# Fitting a minibinder to a helical face of a DUF2017 protein

One arginine of the target, a DUF2017 family protein from Leucobacter, keeps mixed company. The starting 87-residue minibinder offers it an aspartate to pair with, rests a tyrosine against it and places another arginine close by. All structures and outcomes here are computed predictions, and none is measured in an assay.

Target sequence: MTTERLQRLRSEARLERDTILEHRMRDGEDPAVAVAEVPDVDELVVLALRDEMLEDRGRLAEFGLARLAARSGGPDAREHRRNADRVEFELLREIAAGVPELTLAVWRVSHDLDVD

Starting binder: MSKRRRRRLLRRIRLQLLLEAFVAYIEVAKEKGLIDEEQAKRLKPYRYYYSDAFNNAESEEEEEKVLKALEKVLDEMADYLVRKIFN

Computed backbone of the complex, before any changes:
Amino acid sequence: MTTERLQRLRSEARLERDTILEHRMRDGEDPAVAVAEVPDVDELVVLALRDEMLEDRGRLAEFGLARLAARSGGPDAREHRRNADRVEFELLREIAAGVPELTLAVWRVSHDLDVD
Amino acid sequence: MSKRRRRRLLRRIRLQLLLEAFVAYIEVAKEKGLIDEEQAKRLKPYRYYYSDAFNNAESEEEEEKVLKALEKVLDEMADYLVRKIFN
Repeated sequence: MTTERLQRLRSEARLERDTILEHRMRDGEDPAVAVAEVPDVDELVVLALRDEMLEDRGRLAEFGLARLAARSGGPDAREHRRNADRVEFELLREIAAGVPELTLAVWRVSHDLDVD
Repeated sequence: MSKRRRRRLLRRIRLQLLLEAFVAYIEVAKEKGLIDEEQAKRLKPYRYYYSDAFNNAESEEEEEKVLKALEKVLDEMADYLVRKIFN
């Protein structure tokens, strides 16, 4: 993820959010309600990154195959589970790249150090 | 972004990843000859039950239950595929 790409995504998300909010307020909606319901800039950036990830069919197949391998059983089952978790974490981290606080939350959820 | 919104956003993203795993499992079944293209096209839309249930959920607890139900179905599909492909 390049800094230029992130800046473009944030600029586009800001414009989109402002446009939605202006439309809702022009229609007479309470600003507090509109702000609560419309995604903020960070959320829109994450959703845009998710949409880009969805175009990468090979990586999505890798995620699915990793989950499948984790279910295959046998002596390597634990290793396959860790690999499936790794692939999921990498995908989530890339989606969260534009929002550093979300990256930490993803890491904590995906790598609960107290679980094993 | 608030902590509550971050948690919901992560659940939405995880939902989408699990939906794509559903598609990948159907594609594996097709590639291995267990189903044909027409059957794959009929099966893939069943994942929309989970996205609809998630979007209609009224609480974090309900959203989490939808994710767990989808994970369970994915695990059952995986167990079936393993038996048919490797056994």

That target residue is Arg67. The binder meets the surrounding surface with its first and third helices, and each variant is built on the running best and compared with it.

## The first helix and its nonpolar partners

Judge the p.Arg6Gln + p.Glu64Ser variant: does binding to the target drop? No, predicted binding climbs, and both replacements are carried forward. Binder Gln6, in the first helix, rests on target Leu102 as the arginine does. Binder position 64, in the third helix, has no lasting target contact in either form. The contacts do not explain the gain.

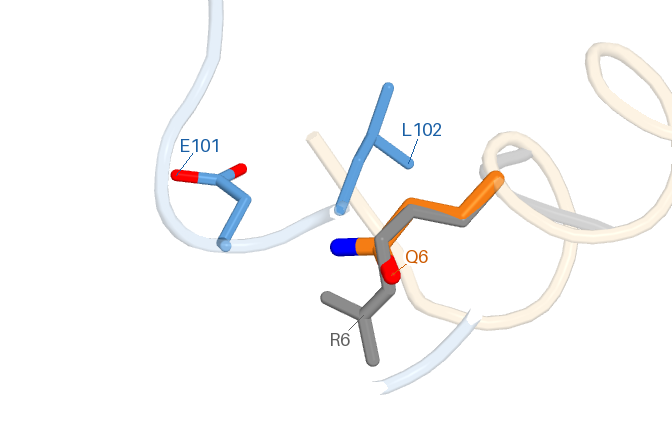
The p.Arg6Gln replacement, with the old side chain gray, the new one orange, and target Glu101 and Leu102 blue. The close-ups each come from a single predicted structure, whose polar contacts are dashed; only those that persist from model to model count as bonds in the text.

True or false: with p.Ile13Val + p.Tyr25Gln, the binder no longer binds as well as the running best. True, it is predicted to bind less well. Binder Val13 keeps isoleucine's contacts with target Arg50, Leu92 and Ile95. Binder Tyr25 lies against target Gly64 and Leu68 and hydrogen-bonds to the Leu68 backbone, whereas Gln25 only grazes Gly64 and Arg67. Losing tyrosine seems the likelier cause, though this variant cannot separate the two.

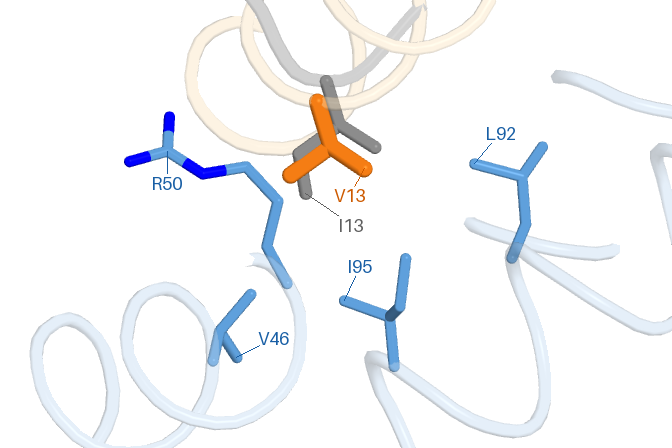
The p.Ile13Val replacement among target Val46, Arg50, Leu92 and Ile95.

Would p.Leu9Phe + p.Leu17Ile make the binder better? Probably not; it is predicted to be far worse. In the running best, binder Leu9 meets target Glu43, Val46 and Leu47, and binder Leu17 meets Met53 and Phe63. The variant cannot be placed reliably on the target. A bulky ring at 9 or branching nearer the backbone at 17 may spoil the fit.

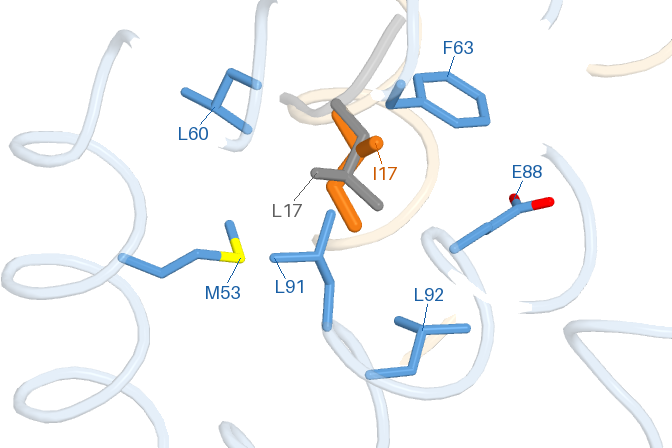
The p.Leu17Ile replacement with target Met53, Phe63, Leu91 and Leu92.

Is p.Leu9Met + p.Arg14Met + p.Asp75Gln a neutral change as far as binding goes? No, it is modelled as detrimental. Binder Met9 loses leucine's contact with target Leu47. Binder Met14 touches target Glu88, Leu92, Val109 and Leu113 but forfeits arginine's salt bridge to Glu88. In the third helix, Gln75 gives up aspartate's bridges to target Arg67 and Arg71. The lost charge pairs may outweigh a new one between binder Glu71 and target Arg67.

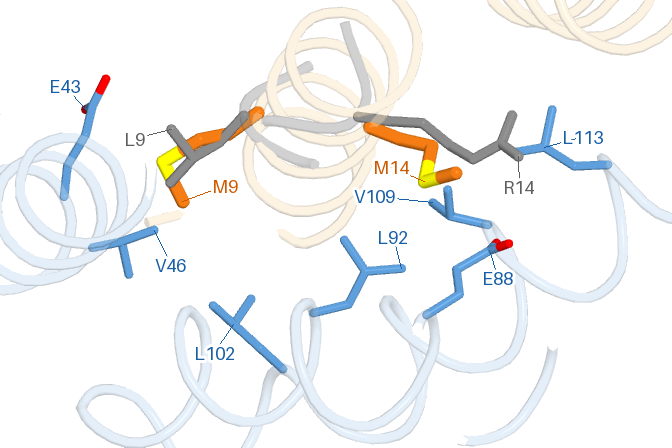
The p.Arg14Met and p.Leu9Met replacements with target Glu43, Val46, Glu88, Leu92 and Val109.

Does p.Leu10Trp + p.Glu20Gly + p.Asp79Gln push affinity up or down? Far down, by prediction. No dependable pose emerges, so only the old contacts offer clues. Binder Leu10 sits on target Ala105 and Val106, while binder Glu20 and Asp79 pair with target Arg57 and Arg71 respectively. Tryptophan may crowd its site, glycine may loosen the helix, and both acidic groups disappear.

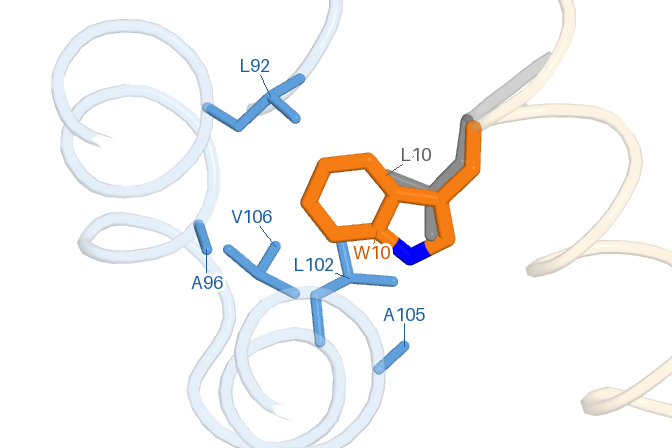
The p.Leu10Trp replacement, laid onto the earlier design's pose, with target Leu92, Ala96, Leu102, Ala105 and Val106.

Does the p.Tyr25Phe variant show enhanced affinity over the running best? No, predicted affinity is diminished. The binder's ring still lies against target Gly64 and Leu68 and also meets Arg67, but the hydrogen bond to the Leu68 backbone is gone. Since only a hydroxyl is removed, that bond probably contributes something packing cannot replace.

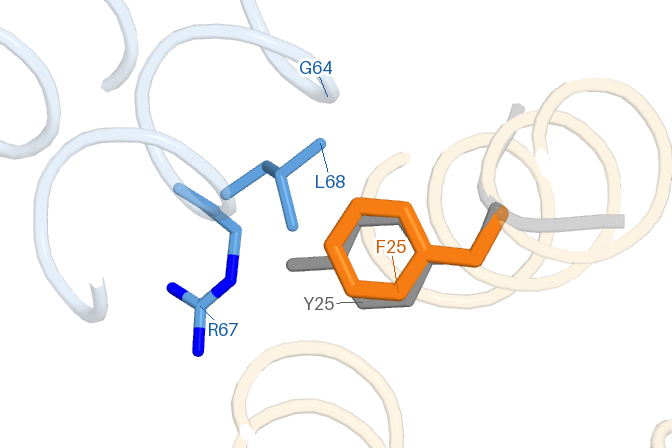
The p.Tyr25Phe replacement beside target Gly64, Arg67 and Leu68.

Judge the p.Leu17Val + p.Leu81Ala variant: does binding drop? Yes, predicted binding drops sharply. Binder Leu17 covers target Met53 and Phe63, and Leu81, in the binder's third helix, covers target Leu68. The variant has no trustworthy placement. Shortening both leucines plausibly leaves nonpolar surface uncovered, although their shares of the loss are unknown.

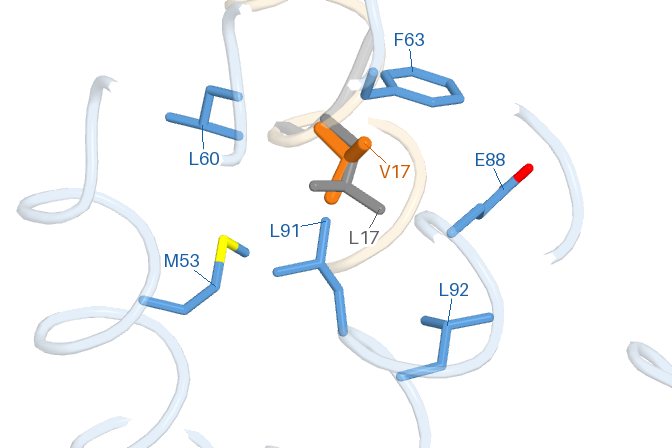
The p.Leu17Val replacement with target Met53, Phe63, Leu91 and Leu92.

## Around target Arg50, Leu54 and Arg57

True or false: with p.Gln16Ile, the binder falls short of the running best. True, its computed binding is weaker. Binder Gln16, midway along the first helix, touches target Leu54, and isoleucine adds Arg50. Elsewhere, binder Leu17 gains target Glu88 while binder Leu9 loses Leu47. A purely nonpolar side chain may be a poor neighbour for the charged Arg50.

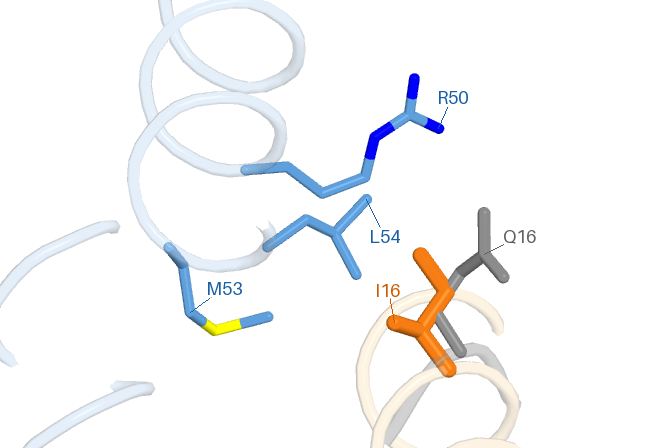
The p.Gln16Ile replacement near target Arg50, Met53 and Leu54.

Would p.Gln16Val make the binder better? Probably not; the prediction looks worse. Like isoleucine, valine meets target Arg50 as well as Leu54. Both replacements are nonpolar and branch at the beta carbon, so the shared result suggests that this helical position dislikes one or both properties.

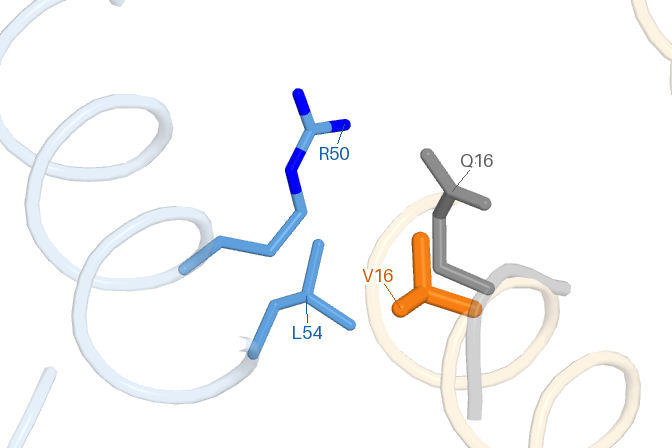
The p.Gln16Val replacement near target Arg50 and Leu54.

Is p.Glu20Arg neutral for binding? No, it is predicted to be severely detrimental. Binder Glu20 forms a salt bridge with target Arg57 and leans on Leu60, whereas the variant finds no reliable pose. Arginine reverses the charge and lengthens the side chain, so repulsion from Arg57 and a poorer fit are both plausible.

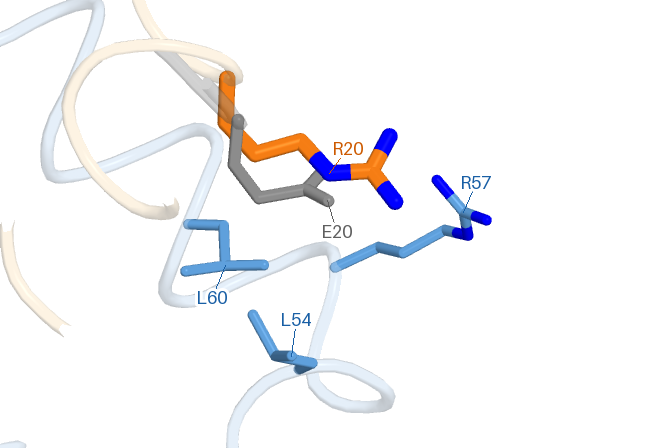
The p.Glu20Arg replacement with target Leu54, Arg57 and Leu60.

## Along both flanks of the first helix

What is your view: does p.Leu10Met + p.Arg12Lys + p.Gln16Asp push affinity up or down? Up, by a large predicted margin, and all three join the running best. Binder Met10 keeps leucine's contacts with target Ala105 and Val106 and also reaches Leu92, Ala96, Leu102 and Val109. Binder Asp16 trades glutamine's contact with target Leu54 for a salt bridge to Arg50. Binder Lys12 sits near that same positive charge, which Arg12 only brushes. Flexible nonpolar packing and the new charge pair are plausible sources of the gain, but neither is tested alone.

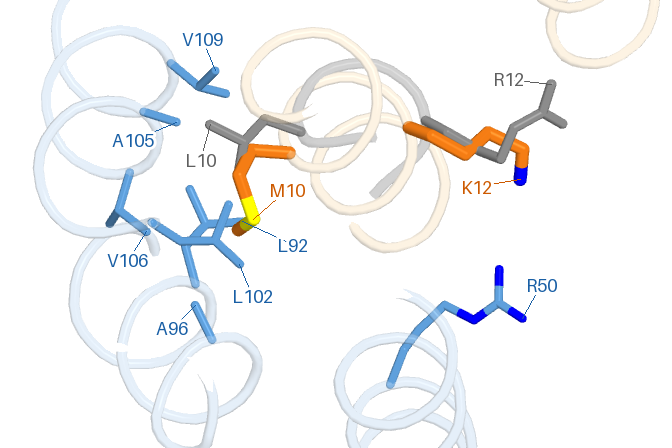
The p.Leu10Met and p.Arg12Lys replacements with target Arg50, Leu92, Ala96, Leu102, Ala105, Val106 and Val109.

Does the p.Leu9Ala + p.Tyr25Gln variant show enhanced affinity? No, computed affinity is greatly diminished. Binder Leu9 spans target Glu43, Val46 and Leu47, while alanine scarcely reaches Val46. Binder Tyr25 now hydrogen-bonds to the backbones of target Gly64 and Leu68, while glutamine merely skims Leu68. The first helix appears to lose support at two widely spaced points.

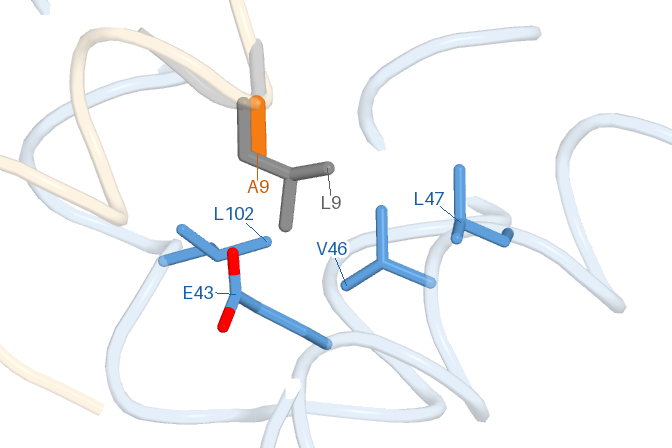
The p.Leu9Ala replacement with target Glu43, Val46, Leu47 and Leu102.

Judge the p.Leu17Tyr + p.Glu71Trp + p.Leu74Trp variant: does binding drop? Yes, modelled binding falls steeply. Binder Tyr17 keeps target Phe63 and Leu91 but exchanges Leu92 for Leu54 and Leu60. In the third helix, glancing contacts become fuller ones: binder Trp71 meets target Phe63, Arg67 and Leu113, and binder Trp74 meets Gly64 and Arg67. Meanwhile, binder Arg5 loses its hydrogen bond to the target's Ala36 backbone. The added bulk may shift how the whole binder sits.

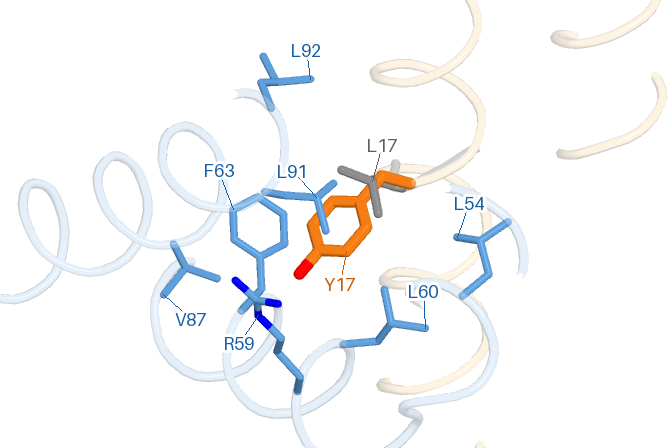
The p.Leu17Tyr replacement among target Leu54, Leu60, Phe63, Leu91 and Leu92.

True or false: with p.Glu20Asp, the binder no longer matches the running best. True, it is expected to bind far less well. In the running best, binder Glu20 lies against target Leu54 and Leu60. Aspartate keeps Leu60 and forms a salt bridge with Arg57 but loses Leu54, and binder Leu17 parts from target Leu92. Negative charge alone seems insufficient here, and glutamate's extra methylene probably matters for fit.

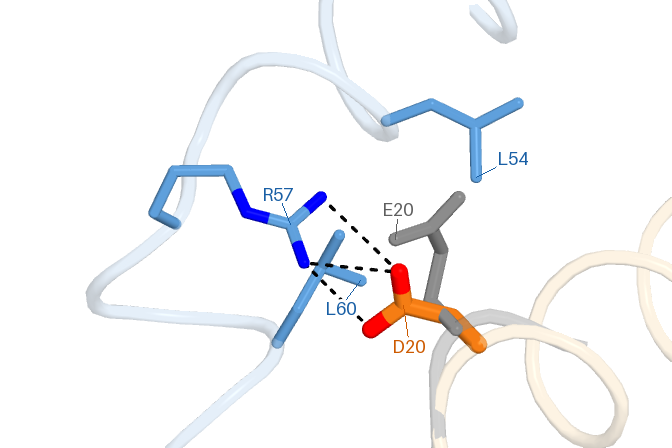
The p.Glu20Asp replacement with target Leu54, Arg57 and Leu60.

Would p.Arg14Gln improve the binder? Probably not; it looks far worse in the prediction. Binder Arg14 pairs with target Glu88 and lies along Leu92 and Val109, while glutamine retains only Val109. The salt bridge and long side chain seem to be worth more than relief from the like charge of target Arg67. That fits the earlier methionine variant, which also lacks the bridge.

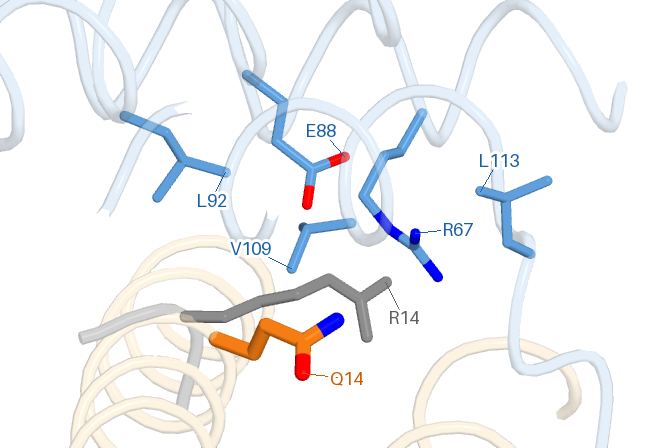
The p.Arg14Gln replacement with target Arg67, Glu88, Leu92 and Val109.

## The third helix and target Arg67, Leu68 and Arg71

Is p.Ala78Ser a neutral change for binding? Yes, it is predicted to be about neutral, and the running best keeps alanine. Either binder side chain sits against target Leu68 and Arg71. Serine is small enough to fit, but its hydroxyl finds no evident partner on the target.

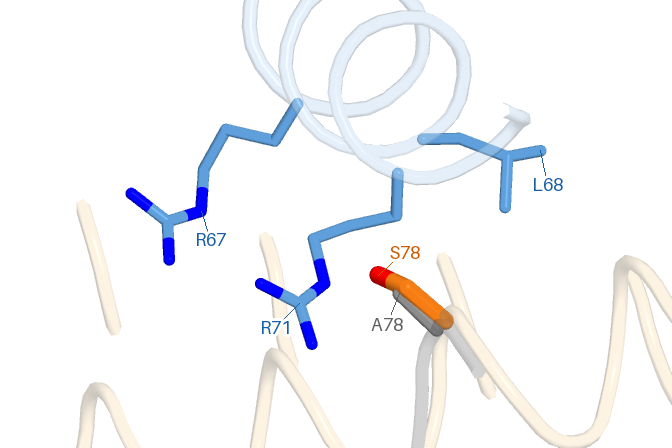
The p.Ala78Ser replacement beside target Arg67, Leu68 and Arg71.

Which way would you expect p.Glu71Asp to push affinity? Up, according to the prediction, and the replacement is carried forward. Binder Glu71 only grazes target Arg67 and Leu113. Aspartate forms both a salt bridge and a backbone hydrogen bond with Arg67, and binder Leu74 now settles against that arginine too. The shorter side chain apparently holds its carboxylate in a more useful place.

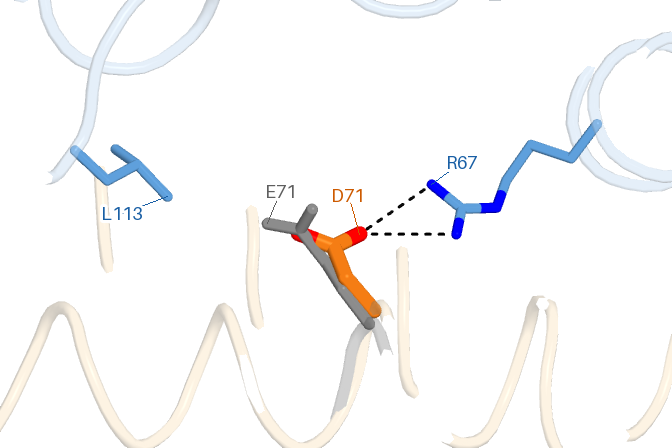
The p.Glu71Asp replacement with target Arg67 and Leu113.

Does the p.Asp71Tyr variant show enhanced affinity over the running best? No, modelled affinity is diminished. Binder Tyr71 rests on target Arg67 and Leu113 and hydrogen-bonds to Glu88, but gives up aspartate's salt bridge and hydrogen bond with Arg67. A well-placed charge seems more valuable here than an aromatic ring, which also fits the variant containing Trp71.

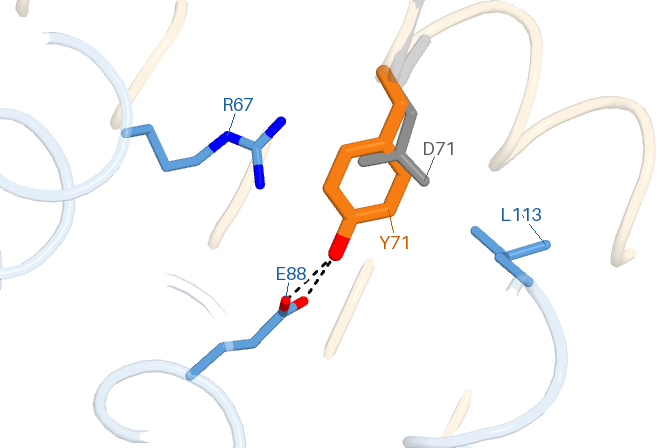
The p.Asp71Tyr replacement with target Arg67, Glu88 and Leu113.

## The whole interface

The best design overall carries p.Arg6Gln + p.Leu10Met + p.Arg12Lys + p.Gln16Asp + p.Glu64Ser + p.Glu71Asp. It is predicted to bind far better than the starting design, and its interface is modelled with confidence.

Final binder: MSKRRQRRLMRKIRLDLLLEAFVAYIEVAKEKGLIDEEQAKRLKPYRYYYSDAFNNAESEEEESKVLKALDKVLDEMADYLVRKIFN

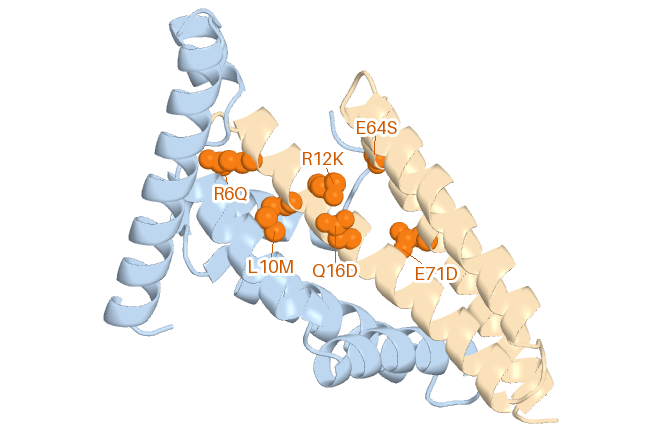
The final complex, with the target pale blue, the binder pale orange and the side chains that differ from the start as orange spheres.

The predictions favor a first helix with a nonpolar stripe of Leu9, Met10, Ile13 and Leu17, laid across target Val46, Phe63, Leu92, Val106 and their neighbours. These binder positions change only in combined variants, so their individual preferences remain tentative. The evidence is more direct for binder Arg14 facing target Glu88, a full-length Glu20 by target Leu60, and Tyr25 with its hydroxyl available to the target backbone.

Around that stripe, the predictions favor acids facing the target's arginines: binder Asp16 at Arg50, Asp71 at Arg67, and probably Asp75 and Asp79 at Arg71. Binder position 78 accepts either alanine or serine.

They disfavor branched nonpolar residues at binder position 16, a shorter or positive side chain at 20, glutamine at 14, phenylalanine at 25 and tyrosine at 71. Variants that shrink the stripe or load it with aromatic rings also fare poorly. Added contact alone is no guide on this target, where the predictions reward the combination of suitable charge and suitable side-chain length.